# Reading a nanobody interface with a DUF3970 protein

The target was a DUF3970 domain-containing protein from Bacillaceae: MKGESIMKVEIKKFELIEMYVEDKEYDVVNKEINKYRKQGFSATNPTTQYRHPGNEEDKTYWSKLTKKVEII

The starting binder was a nanobody (VHH): EVQLVESGGRLVRTGGSLRLSCAASGRTSGINNMGWFRQAPGKEREVVAAILISSGVAWHADFVKGRFTISRDNAKNTVYLQMNSLKPEDTAVYYCAAFAPSSSGLPERYWGQGTQVTVSS

In silico complex, binder last:
């Protein structure tokens, strides 16, 4: 007689660790996020922000990095 | 408006241990998470470990799993990096970072000045 398979159900909880990358140059942000993607982070595409509207010297690019971490 | 001060970096032999500390001061109540980064000579900065302030949930990079442990003392606004089984390739300047929104709602990243860890063969 064959034994039956035992199905196990596990419920997993996760937290998100969020970090940010910011620089005046798009290529610097893009290079940095690709580095952290190799470490397993997800990253948004770089977007522009102005810390003082109307001031070109305050223009920066930023990306949000996230890592999903399982809670035991 | 947030200041981070690392301490504990020093010269140690291969196989040795160190504990790094990062004390946060200023407007610390908005910090979402903190982490440790490192940069070795001639290499790009890399993330070593990170911890969520509210829950204490931690993440460690694969290259340090089993050897390094990040932890937090909420009462002291301090995070630690316990470093065991050190290897020469762990030689780097170690930076503490904190992540929080600014008053305008834009993301802010704060860095310490770094602490040097040197592991001799």
């Amino acid at each position: 007689m064959k034994g039956e398979s035992i199905m196990k159900v596990e419920i997993k909880k996760f937290e998100l660790i969020e970090m940010y990358v910011e620089d005046k140059e798009y290529d610097v942000v893009n290079k940095e996020i690709n580095k952290y993607r190799k470490q397993g982070f997800s990253a948004t595409n770089p977007t522009t922000q102005y810390r003082h509207p109307g001031n070109e010297e305050d223009k920066t690019y930023w990306s949000k990095l996230t890592k999903k971490v399982e809670i035991i | 408006e947030v200041q981070l001060v690392e301490s504990g970096g020093r010269l140690v032999r291969t196989g040795g241990s160190l504990r790094l500390s990062c004390a946060a001061s200023g407007r610390t109540s908005g910090i979402n998470n903190m982490g440790w980064f490192r940069q070795a000579p001639g290499k790009e900065r890399e993330v070593v470990a990170a911890i969520l302030i509210s829950s204490g949930v931690a993440w460690h990079a694969d290259f340090v799993k089993g050897r390094f442990t990040i932890s937090r003392d909420n009462a002291k606004n301090t995070v630690y990096l316990q470093m065991n089984s050190l290897k020469p390739e762990d030689t780097a300047v170690y930076y503490c970072a904190a992540f929080a929104p600014s008053s305008s709602g834009l993301p802010e990243r704060y860095w310490g000045q770094g602490t040097q860890v040197t592991v001799s063969s």

The site centred on a target strand running from E15 to Y20. In the starting model, the binder's CDR2 lay over target E15, I17, F41 and V69, CDR1 met the backbone of target E18, and CDR3 covered target Y20, R51 and W62. Binder framework residues, including F37 and V47, rested against target M19 and a helix carrying K35, Y36 and Q39.

All structures and outcomes here were computed, and none was measured. Residues are numbered sequentially along each chain, without an antibody numbering scheme. Every mutation was in the binder, and each candidate was built on and compared with the incumbent, the best design up to that point.

## The CDR2 edge and the CDR3 loop

Relative to the starting design, V57T made the nanobody a better predicted binder. Valine had packed against target E15, V69 and I71. Threonine gave up I71, kept the other contacts and added a hydrogen bond to E15. The two side chains have nearly the same shape, so the gain probably came from offering the target's carboxylate a hydroxyl in place of a methyl group. V57T was carried forward.

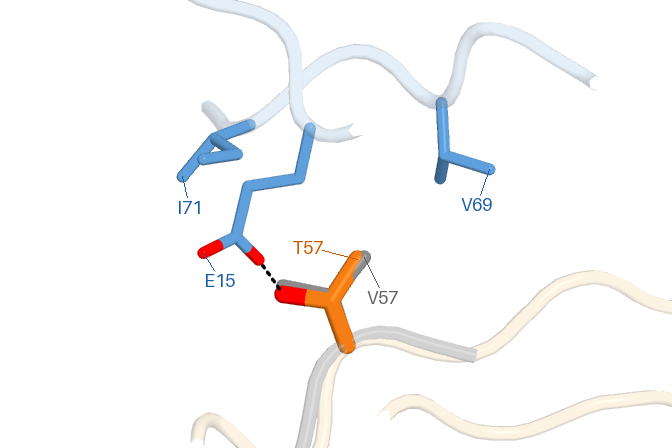
V57T is shown with target E15, V69 and I71, with the old side chain in gray, the new one in orange and target residues in blue. These views use one predicted model apiece and draw its polar contacts as dashes; the discussion ignores those that don't recur across predictions.

Under W59E, the predicted interface became weaker, and the incumbent stayed. The CDR2 tryptophan had lain against target F41, K67 and V69, whereas the glutamate variant could not be placed reliably. A carboxylate might seem a good partner for the target's lysine, but it was probably a poor cover for the neighbouring nonpolar surface.

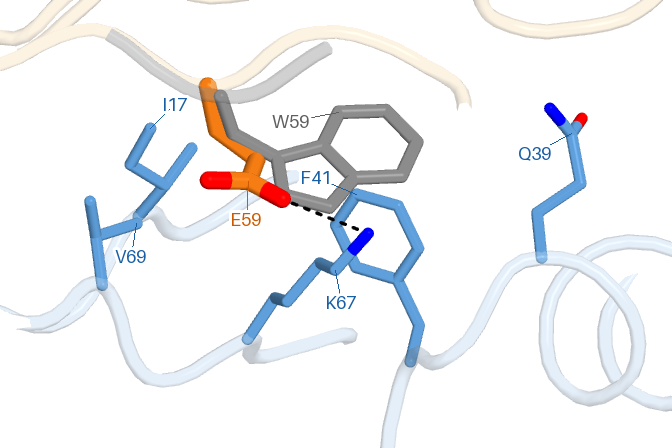
W59E is shown with target I17, Q39, F41, K67 and V69.

When L106G was introduced, the modelled complex was about as tight as before, and the mutation was not kept. In the incumbent, this CDR3 leucine rested on target Q49. Glycine only grazed that residue, while the backbone of binder G105 gained a hydrogen bond to target R51. Either the leucine contributed little or the new bond offset its loss.

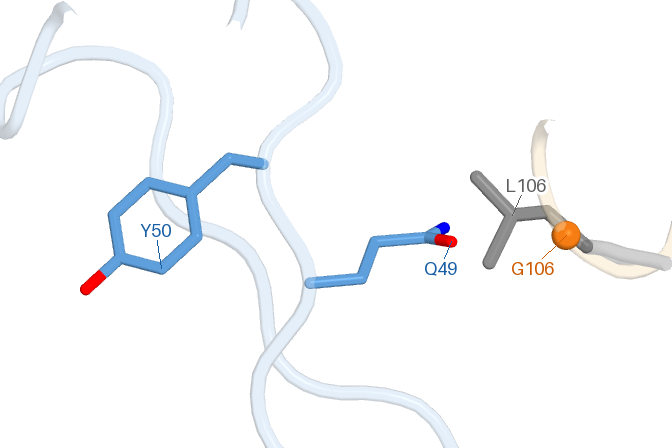
L106G is shown with target Q49 and Y50.

Compared with the incumbent, R109G gave a roughly equivalent predicted binder and was set aside. The CDR3 arginine had hydrogen-bonded to the backbone of target Y20, and glycine made no lasting contact. That bond apparently brought little net benefit, perhaps because holding a long, flexible side chain still has its own cost.

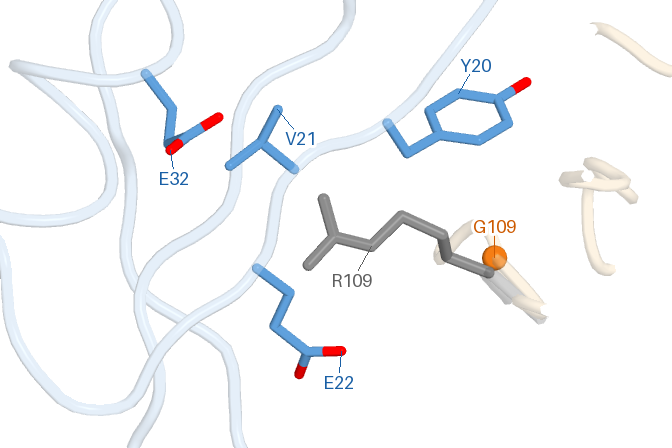
R109G is shown with target Y20, V21, E22 and E32.

With T57I, the computed interface weakened, so threonine stayed. It had touched target E15 and V69 and hydrogen-bonded to the former, while the isoleucine variant yielded no trustworthy arrangement. Isoleucine, like valine, shares threonine's branching but lacks its hydroxyl. That both ranked below threonine supported the idea that the polar group mattered here.

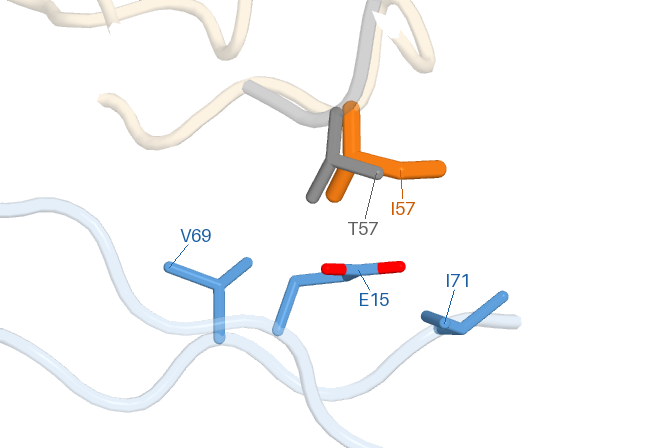
T57I is shown with target E15, V69 and I71.

## Around target I17, Y20 and Q49

When A50Y/L106N was introduced, the predicted complex was far weaker, and the pair was dropped. Binder A50 had sat against target I17, and binder L106 against target Q49. The new side chains could not be located with confidence. Since position 106 had tolerated glycine, suspicion fell on the bulky tyrosine, although this candidate could not separate the two mutations.

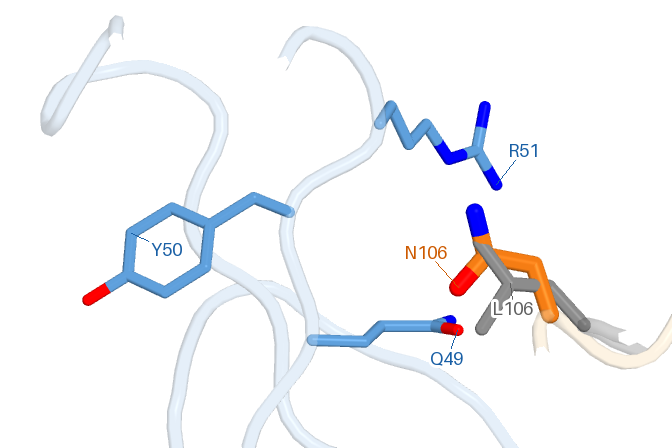
L106N is shown with target Q49, Y50 and R51.

Relative to the incumbent, W59Y/A100Y made a poorer predicted binder and was not retained. Binder W59 had covered target F41, K67 and V69, while A100 in CDR3 had only brushed target Y20. No dependable model of the new contacts emerged. A smaller, more polar ring at 59, crowding at 100, or both could have been responsible.

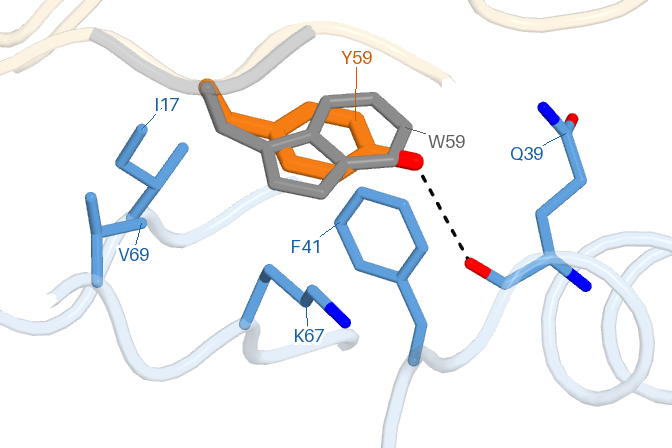
W59Y is shown with target I17, Q39, F41, K67 and V69.

Under R109S, the predicted interface became stronger, and this candidate became the incumbent. Serine traded arginine's hydrogen bond to the backbone of target Y20 for a glancing contact, and binder N33 stopped packing against target I17. These losses did not explain the gain. As glycine had brought no benefit, removing arginine was apparently not enough, and serine may have better suited the loop's conformation.

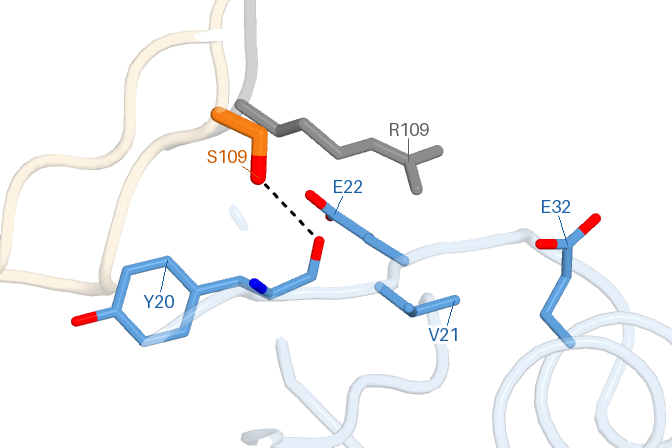
R109S is shown with target Y20, V21, E22 and E32.

With L106T in place, the modelled complex was essentially no different in strength, and leucine was retained. Leucine had leaned on target Q49 and R51, which threonine hardly reached. Together with the glycine result, this suggested that side-chain packing at binder position 106 carried little of the interface.

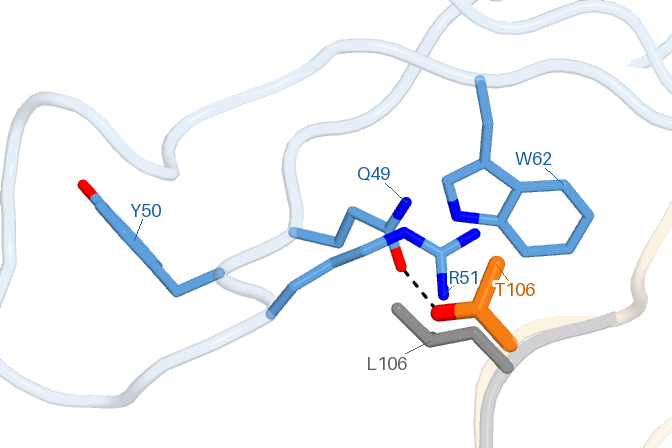
L106T is shown with target Q49, Y50, R51 and W62.

## Along the target strand

Against the incumbent, N33T made a better predicted binder and was carried forward. In this CDR1 position, asparagine and threonine both hydrogen-bonded to the backbone of target E18, so the contacts alone did not account for the difference. Threonine has fewer conformations available and may have held its polar group ready for that bond at a lower cost.

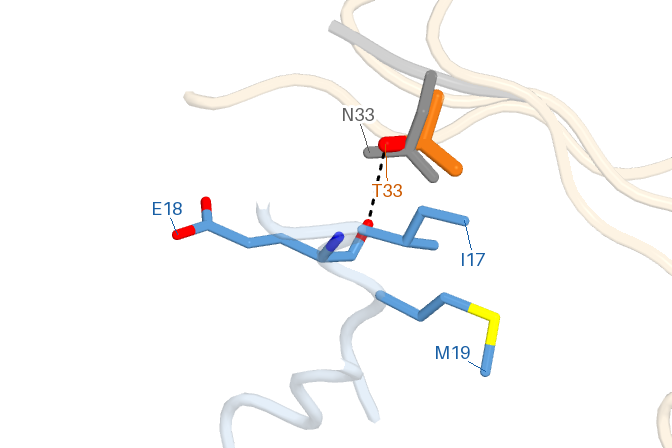
N33T is shown with target I17, E18 and M19.

Under A58V/A100W, the computed interface became weaker, and neither mutation was kept. Binder A58 had lightly touched target I17 and V69, and valine kept only the faint contact with V69. At binder position 100, a marginal contact with target Y20 became a hydrogen bond made through the tryptophan's backbone. Binder W59 also gained packing against target V69. The contacts thus failed to explain the decline, which might have reflected strain from the larger side chains.

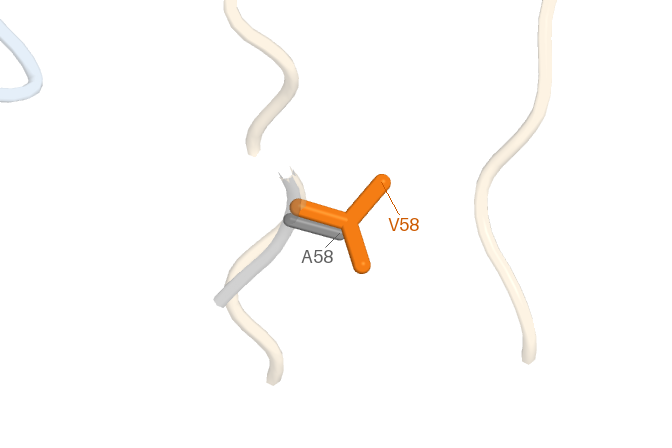
A58V is shown in close-up, with no target residue near enough to be drawn.

When A50Y was introduced alone, the predicted complex was far weaker, and alanine stayed. Its methyl group had fitted against target I17, whereas the tyrosine variant had no reliable bound position. This candidate isolated the mutation and showed that it could cause a large loss without L106N. Most likely, the base of CDR2 lay too close to the target to admit an aromatic ring.

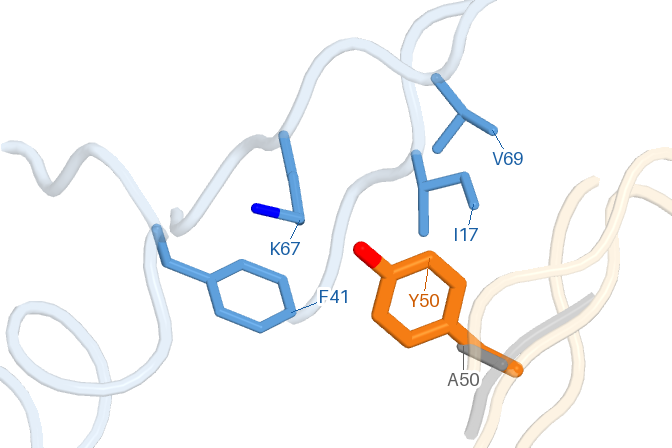
A50Y is shown with target I17, F41, K67 and V69.

Relative to the incumbent, N32I/W59L gave an about equivalent predicted binder and was not adopted. In CDR1, isoleucine packed against target E18, which asparagine had scarcely reached. Leucine kept the tryptophan's contacts with target F41 and K67 and added I17 and V69. This suggested that an aliphatic side chain could cover the patch, although a gain from one mutation might have hidden a loss from the other.

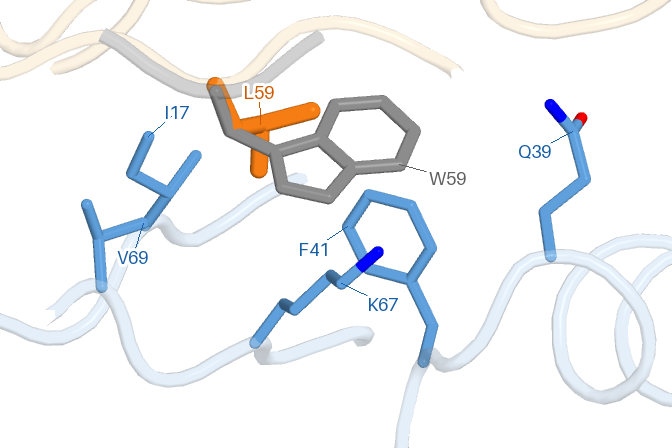
W59L is shown with target I17, Q39, F41, K67 and V69.

With T33Q, the predicted interface became far weaker, and the incumbent stood. Threonine had hydrogen-bonded to the backbone of target E18, but the glutamine model was too uncertain to read. Glutamine has the same amide as the original asparagine on a longer arm, so length was the likelier problem. A backbone partner within a strand has little freedom to move aside.

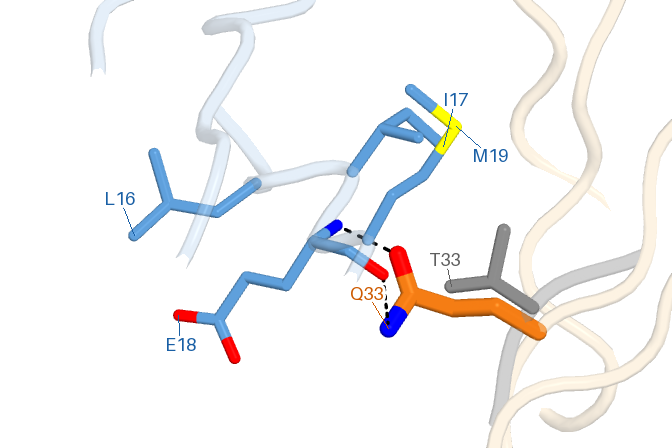
T33Q is shown with target L16, I17, E18 and M19.

When L52P was introduced, the modelled complex was weaker, and the mutation was discarded. The CDR2 leucine had spanned target E15, L16 and I17, and proline lost L16. Binder T57 also lost its hydrogen bond to target E15, while binder S54 gained one and binder W59 picked up target V69. Proline restricts the backbone and may have reshaped the loop at the expense of the threonine's bond.

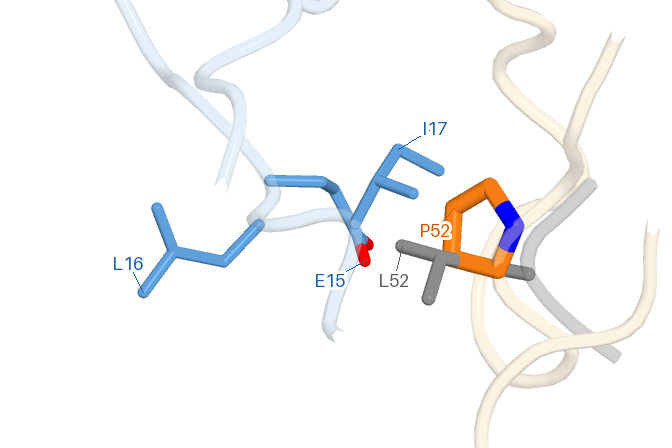
L52P is shown with target E15, L16 and I17.

## The flanks at target E15 and Y20

Compared with the incumbent, S55T/P101I made a better predicted binder, and both mutations were carried forward. In CDR2, threonine kept serine's hydrogen bond to target E15 and added packing against it. In CDR3, isoleucine settled on target Y20, which proline had only skimmed. Binder N32 gained a hydrogen bond to target Y20, and binder P107 replaced L106 against target Q49, while binder L52 lost target L16 and I17. Better coverage of both ends of the strand plausibly helped, but neither mutation could be credited alone.

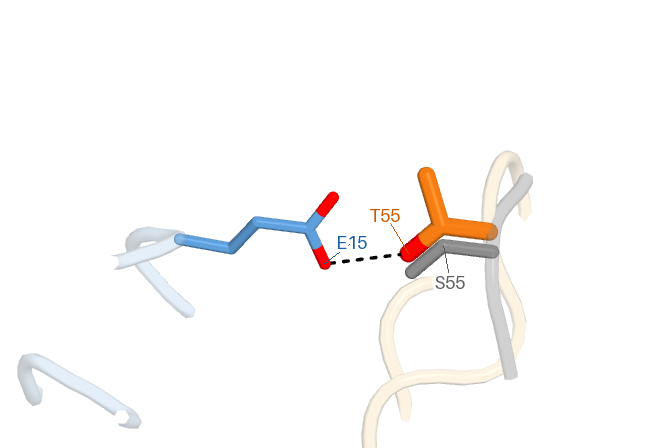
S55T is shown with target E15.

Under E108P, the computed interface became weaker, so glutamate remained. It had made only faint contact with target Y20 and R51, and proline made none that persisted. The larger changes lay elsewhere: binder N32 and I101 lost their hold on target Y20, and binder P107 left target Q49. New packing by binder L52 on target L16 and I17, and by binder L106 on target Y20, apparently did not compensate. Proline probably acted by altering the shape of CDR3.

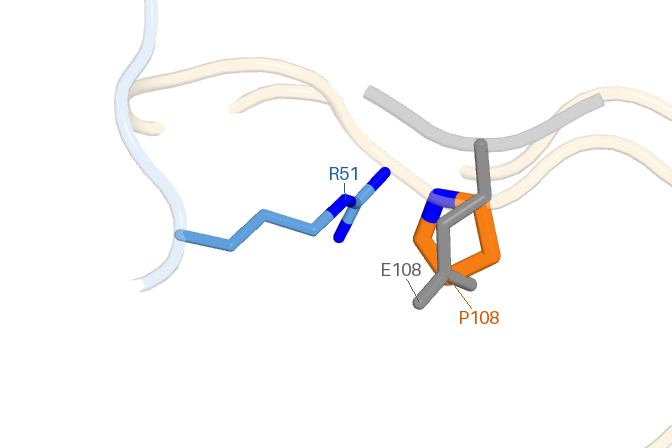
E108P is shown with target R51.

When T55S/I101Y was introduced, the predicted complex was about equally tight, and the incumbent was kept. Serine preserved the hydrogen bond to target E15 without threonine's packing, and tyrosine lay against target Y20 as isoleucine had. Binder L52 regained target L16 and I17, and binder W59 regained target V69. The tie was consistent with either small hydroxyl side chain serving at 55 and either large one at 101, though opposing effects could have cancelled.

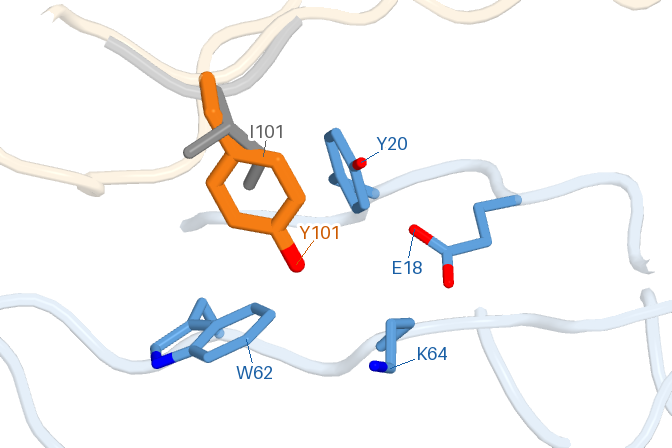
I101Y is shown with target E18, Y20, W62 and K64.

## The interface as a whole

The best design overall carried N33T/S55T/V57T/P101I/R109S. It was predicted to bind far better than the start, with moderate confidence in the modelled interface.

Its sequence was: EVQLVESGGRLVRTGGSLRLSCAASGRTSGINTMGWFRQAPGKEREVVAAILISTGTAWHADFVKGRFTISRDNAKNTVYLQMNSLKPEDTAVYYCAAFAISSSGLPESYWGQGTQVTVSS

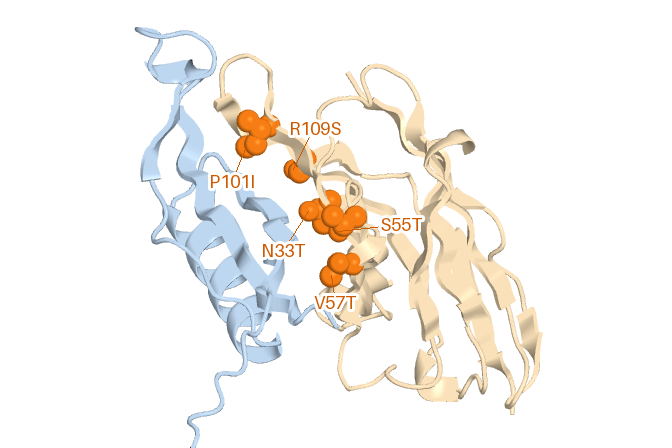
The whole final complex is shown with the target in pale blue, the binder in pale orange and the side chains that differ from the start as orange spheres.

The predictions favored compact hydrogen-bonding side chains along the target strand: threonine at binder position 33 for the backbone of target E18, and threonine at 57 with a small hydroxyl side chain at 55 for target E15. They also favored nonpolar cover sized to the space, with binder A50 against target I17, a large hydrophobic residue at 59 over target F41 and K67, and probably a substantial side chain at 101 on target Y20. Serine was preferred at binder position 109 for unclear reasons, while 106 tolerated smaller residues. Binder F37 and V47 against the target helix, and binder F99 and P107 around target Y20, were part of both the starting and final interfaces but were never varied.

The predictions disfavored bulk at binder position 50 and a longer side chain at 33 most strongly. They also weighed against a purely nonpolar residue at 57, an acid at 59, and proline at 52 or 108. Aromatic residues at 100 appeared only in losing pairs, which made them suspect without establishing their part.